# A nanobody against ribosomal protein S17e, substitution by substitution

Let's begin with the surface our nanobody covers: a largely hydrophobic helix face and the strands beside it. It belongs to 30S ribosomal protein S17e from Chitinophagaceae, and our sequence may be just one domain. Every structure and outcome here is a model's prediction, and none comes from an experiment.

Here is the target: MAYFIVTVKENKAGAKRRRKLVVVSRGKPEAMVSIQDMCRGTGFIPDYKTVNEITPHRYFKVVGALLGRTVNQSAA

And here is the starting binder: QVQLQESGGGLVQAGGSLRLSCAASGRTSSIDVLGWFRKAPGKEREFVAAIISDNGKTYYADSVKGRFAFSRDNAKNTVYLQMNSLKPEDTAVYYCVAIVYTSGRGRDYNQKYYWGQGTQVTVSS

The predicted pose of the binder on its target:
Amino acid sequence: MAYFIVTVKENKAGAKRRRKLVVVSRGKPEAMVSIQDMCRGTGFIPDYKTVNEITPHRYFKVVGALLGRTVNQSAA
Amino acid sequence: QVQLQESGGGLVQAGGSLRLSCAASGRTSSIDVLGWFRKAPGKEREFVAAIISDNGKTYYADSVKGRFAFSRDNAKNTVYLQMNSLKPEDTAVYYCVAIVYTSGRGRDYNQKYYWGQGTQVTVSS
């Protein structure tokens, strides 16, 4: 199990917001599929060239800083 | 579904110690990560400490490393955060968080977060 980060950009003319998503996958190909599926129907498009493996420490930092801001992550 | 209940917060003088508890219930066997995050006024939510259930490895924010220690009581489905050498900057609401990695189905595709209600820690100078 590995951790990945990606930048996603709002699919909108004019001012476009950018967000970071973090995902957990077996590898980069699986992460790219997960990212595509998470962004479907959200109005955000992944920048696939920004998909990189990250450490668990960085994953937890991003989760803490960006919770509630990711396009497909839910608080239950 | 997972429910989390924090306890052990309070007022403590700088240099003091405090031990937070997080009791987990529900589908606790599905938890992939159990951790602590904190929210101080005027700051974004910050990672504090986490344990990965699979391999038992622990991770700490740089600001707390060497001062805070994560531990677990398997018999009680409870984890603890021992906080030593407390500083005024540690003042925050501390949340226990469970992370469940999900399968790749539908739009709830990758991870789900379960949060406790939070416990206030106040460190006076």

We number residues sequentially along each chain, without an antibody numbering scheme. At the outset, the binder's V33, F47, A50, I52 and Y59 surround the target's F60, while CDR3 reaches the target's V22 to V24, V63 and L67. Each candidate is built from the running best and compared with it.

## R107->D

Our model suggests that R107->D, in CDR3, leaves recognition of the target about the same. Neither arginine nor aspartate makes a lasting contact, which probably explains why reversing the charge matters so little. We keep the starting design.

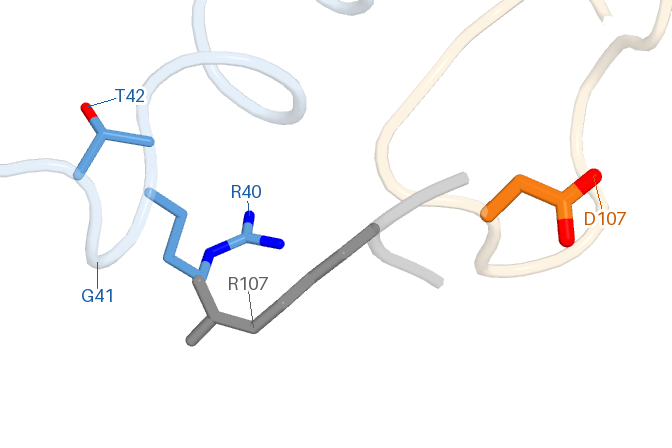
R107->D near the target's R40, G41 and T42, with the old side chain gray, the new one orange and target residues blue. Throughout, dashed lines are the polar contacts of just the one model drawn; a bond that most other predictions lack is treated as absent in the text.

## R107->I and Y113->S

This CDR3 variant's predicted binding falls far below the running best. The pose shifts, and I107 finds the target's L21, C39 and F44, plus a backbone hydrogen bond with R19. But Y113 lay against the target's V63 and L67, and serine only grazes L67. Losing that hydrophobic cover may outweigh the gain, though we cannot separate the substitutions. Neither stays.

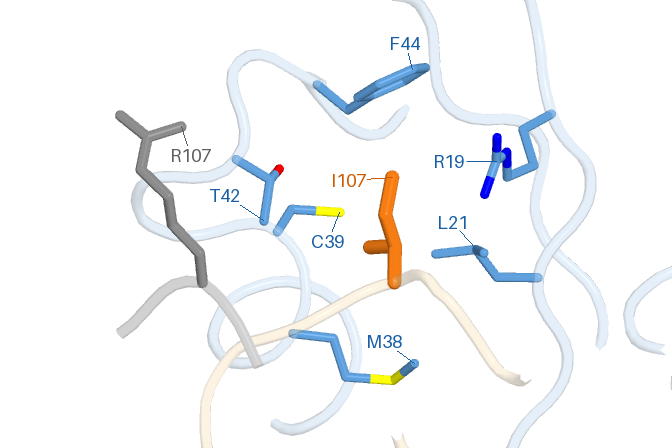
R107->I by the target's R19, L21, C39 and F44, with the old binder laid onto the new pose.

## I52->Y and Y114->W

If we introduce I52->Y in CDR2 and Y114->W in CDR3, we expect looser binding. Tyrosine keeps isoleucine's contact with the target's F60, and both touches and hydrogen-bonds to its Y3. Position 114 has no steady contact either way. These contacts don't explain the loss, and we drop both.

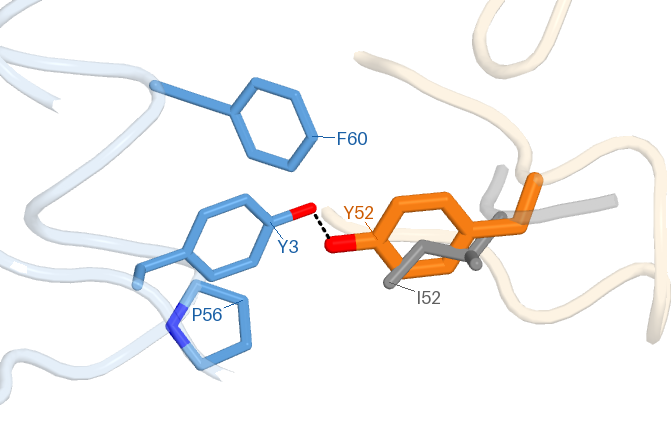
I52->Y with the target's Y3, P56 and F60.

## Y109->N and Y113->D

With Y109->N and Y113->D, both in CDR3, the binder's predicted hold is much weaker. The model cannot place it reliably, so we have no new contacts to read. Y109 only brushed the target's M38, whereas Y113 covered V63 and L67, plausibly poor neighbors for a charged aspartate. The running best stands.

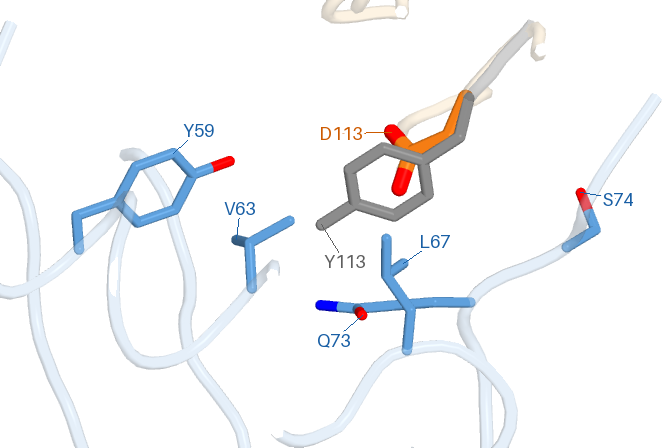
Y113->D near the target's V63 and L67, with the variant laid onto the earlier pose.

## I52->L and D108->L

The model suggests that I52->L in CDR2, with D108->L in CDR3, enhances recognition. Position 52 still touches the target's F60. D108 had no stable partner, but leucine nestles against the target's L21, C39, T42 and F44, and its backbone bonds with that of M38. Burying a hydrophobic side chain is the likelier source of the gain, although neither substitution is tested alone. Both go into the new running best.

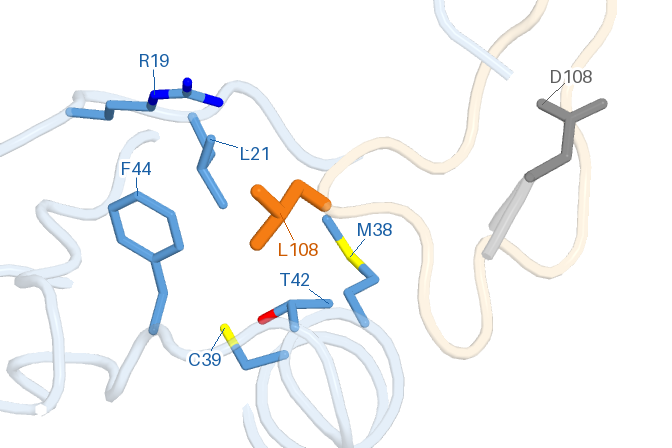
D108->L among the target's L21, M38, C39, T42 and F44, with the old binder laid onto the new pose.

## A50->I

The A50->I variant, changed in CDR2, is predicted to outperform the running best. Both side chains touch the target's F60, but isoleucine presumably fills more of the space beside the ring. The pose also shifts: the binder's L52 trades F60 for the target's Y3, and its F47 gains H57. Here a single substitution earns the credit, and we carry it forward.

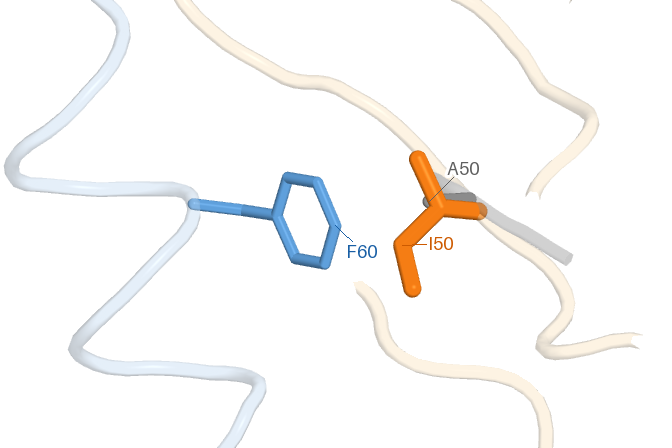
A50->I beside the target's F60.

## S29->D and Y101->F

Introduce S29->D in CDR1 and Y101->F in CDR3, and we expect far looser binding. Position 29 stays clear of the target. Phenylalanine keeps tyrosine's contacts with the target's M1 and V24 and still touches Y3, but cannot hydrogen-bond to it. The pose shifts, and the binder's G106 and L108 lose their backbone bonds to the target's V71 and V22. That rearrangement may be the real cost. We keep neither.

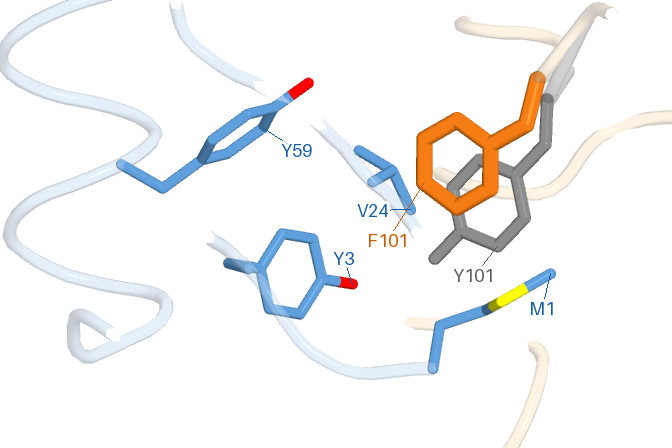
Y101->F with the target's M1, Y3, V24 and Y59.

## I50->V and S103->A

With I50->V in CDR2 and S103->A in CDR3, the modelled hold is weaker. Valine still reaches the target's F60, while alanine gives up serine's faint touch on D37. The pose moves, and the binder's F37 and R45 leave the target's L67. This fits a preference for isoleucine's bulk at 50, although S103->A may contribute. Both are discarded.

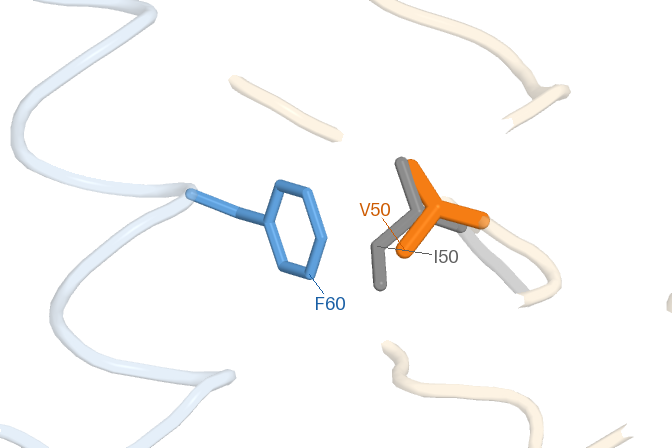
I50->V beside the target's F60.

## R107->M and Y109->E

Our model suggests that R107->M and Y109->E, in CDR3, severely hinder recognition. In the running best, Y109 now lies against the target's V63, L66 and L67 and hydrogen-bonds to the backbone of G68. Glutamate abandons all that and merely grazes M38 in a shifted pose. M107 replaces arginine's glancing contacts with a backbone bond to the target's M38, probably little compensation for losing the ring. We drop the pair.

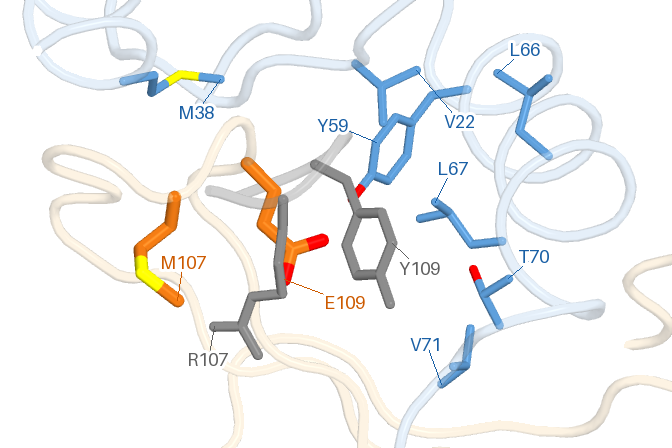
Y109->E and R107->M near the target's M38, L66, L67 and V71.

## Y101->N and Q111->G

This variant, with both changes in CDR3, is predicted to outperform the running best. Asparagine loses tyrosine's hydrogen bond to the target's Y3 and only skims M1 and V24. Glycine loses glutamine's contact and hydrogen bond with the target's Y59. The binder's L52 regains F60, but the contacts hardly explain the improvement; perhaps smaller residues let the loop settle. Notice that the bond to Y3 appears dispensable. We carry both forward.

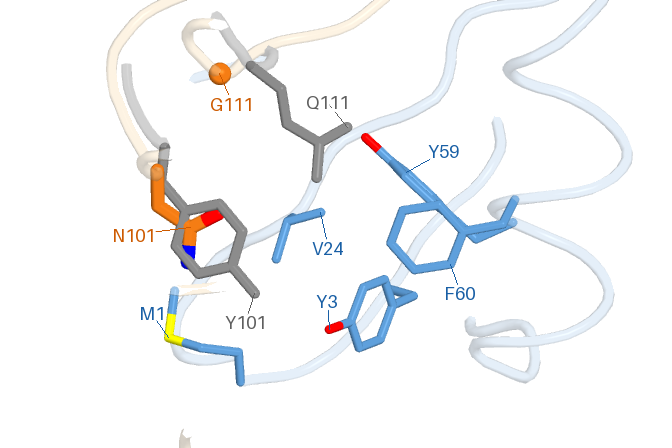
Y101->N and Q111->G with the target's M1, Y3, V24 and Y59.

## R105->N and G106->D

If we introduce R105->N and G106->D in CDR3, the prediction is much looser binding. R105 formed a salt bridge with the target's D37, despite sitting near the like-charged R40, and asparagine holds on to nothing. G106 made backbone hydrogen bonds with the target's M38 and V71, whereas aspartate just brushes M38 and Q73. Glycine's flexibility may be what allows that fit. Neither substitution is kept.

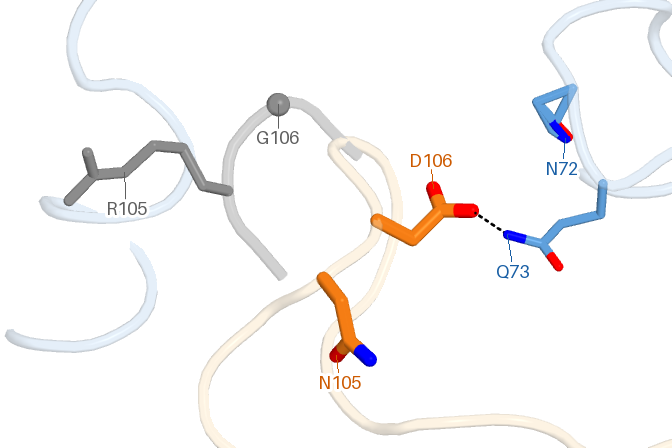
G106->D and R105->N near the target's N72 and Q73, with the old binder laid onto the new pose.

## R105->Q and Y109->V

With R105->Q and Y109->V in CDR3, the computed hold is far weaker. Glutamine touches and hydrogen-bonds with the target's D37 and R40, but cannot form a salt bridge. Valine contacts the target's V22, V63 and L66, yet misses L67 and the bond to G68. Either loss could be responsible, and the running best stays.

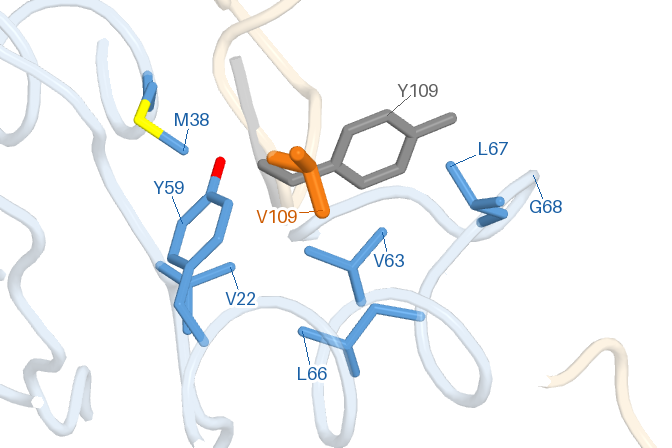
Y109->V with the target's V22, V63, L66, L67 and G68.

## R107->Y and Y109->M

The model suggests that R107->Y and Y109->M, in CDR3, greatly hinder recognition. Y107 swaps arginine's light contacts for the target's T42. Methionine retains the target's V63 and L67 but loses L66 and G68, and the binder's G106 loses its backbone bonds. Hydrophobicity alone may not be enough at 109. We set both aside.

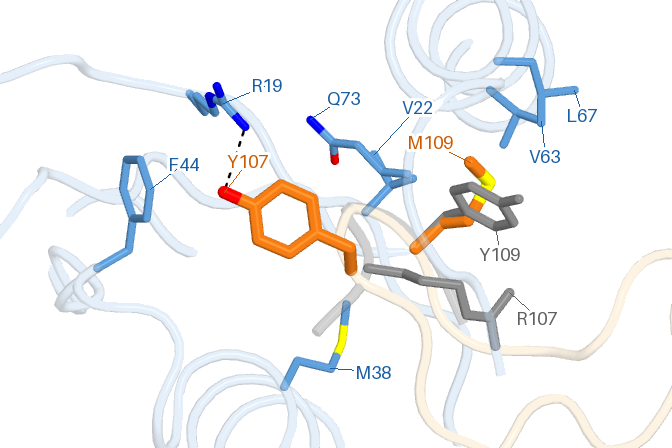
Y109->M and R107->Y near the target's M38, F44, V63 and L67.

## R105->F and Y109->W

This CDR3 variant is predicted to underperform the running best by a wide margin. No trustworthy pose emerges. Phenylalanine cannot reproduce the salt bridge with the target's D37, and tryptophan may fit poorly where tyrosine met V63, L66 and L67. We take neither.

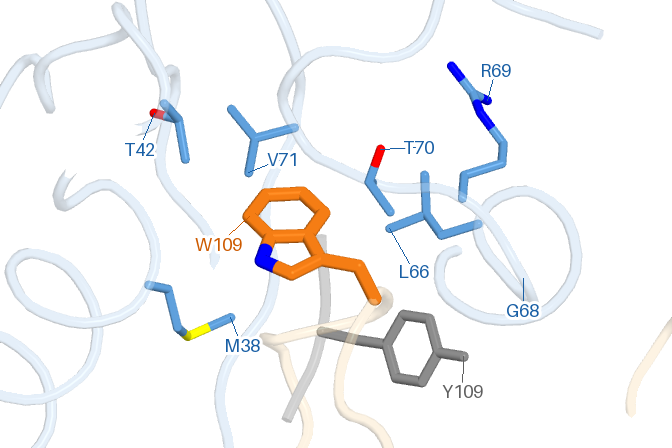
Y109->W near the target's L66, G68 and R69, with the variant laid onto the earlier pose.

## R105->W

If we introduce only R105->W, in CDR3, we expect far looser binding. Again the model finds no dependable placement, and this time one substitution is sufficient. Every replacement at 105 removes the positive charge, so the lost salt bridge with the target's D37 is a consistent explanation, though tryptophan's bulk could add to it. Arginine stays.

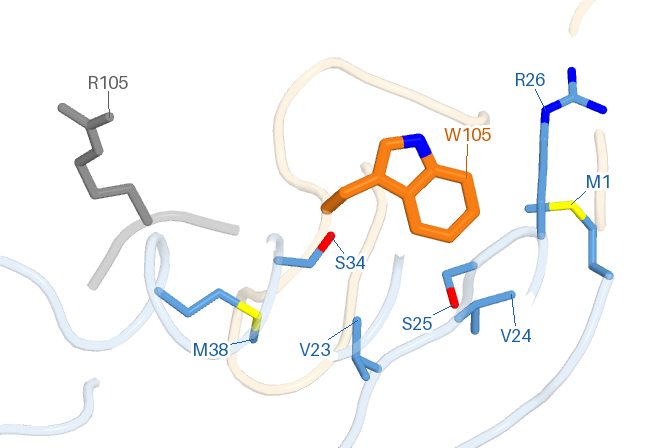
R105->W near the target's V24, S34 and M38, with the variant laid onto the earlier pose.

## D54->S

In the D54->S variant, changed in CDR2, the predicted hold is essentially unchanged. Aspartate hydrogen-bonded to the backbone of the target's M1, and serine makes no lasting contact. That bond seems to contribute little. We keep D54.

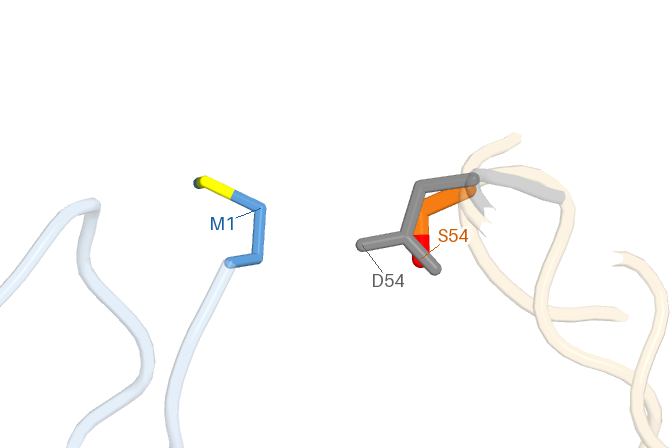
D54->S near the target's M1.

## The resulting design

The best design overall carries A50->I, I52->L, Y101->N, D108->L and Q111->G. Its predicted binding is far better than the start's, and the model is confident in its interface.

Here is its sequence: QVQLQESGGGLVQAGGSLRLSCAASGRTSSIDVLGWFRKAPGKEREFVAIILSDNGKTYYADSVKGRFAFSRDNAKNTVYLQMNSLKPEDTAVYYCVAIVNTSGRGRLYNGKYYWGQGTQVTVSS

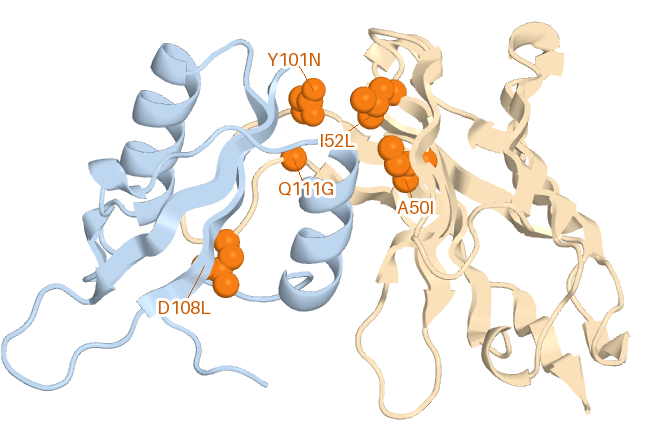
The whole final complex, target pale blue and binder pale orange, with side chains that differ from the start as orange spheres.

## What this target wants

The predictions favor hydrophobic cover for the target's helix. Around its F60, the binder places V33, F47, I50, L52 and I99, with the clearest evidence for isoleucine over alanine at 50. Over the target's V63 to L67 region sit the binder's F37, Y109, Y113 and W115. Tyrosine at 109 offers both a ring and a hydrogen bond to the target's G68.

In CDR3, the predictions favor arginine at 105 facing the target's D37, glycine at 106 for backbone pairing, and leucine at 108, which ends up against the target's R19, L66 and R69 to V71. The smaller pair of N101 and G111 is preferred too.

They argue against removing the charge at 105, replacing Y109, or putting small polar or acidic residues at 113, though the last two lessons rest on paired substitutions. And they caution against chasing extra contacts, since a candidate can lose hydrogen bonds and still be predicted to bind better.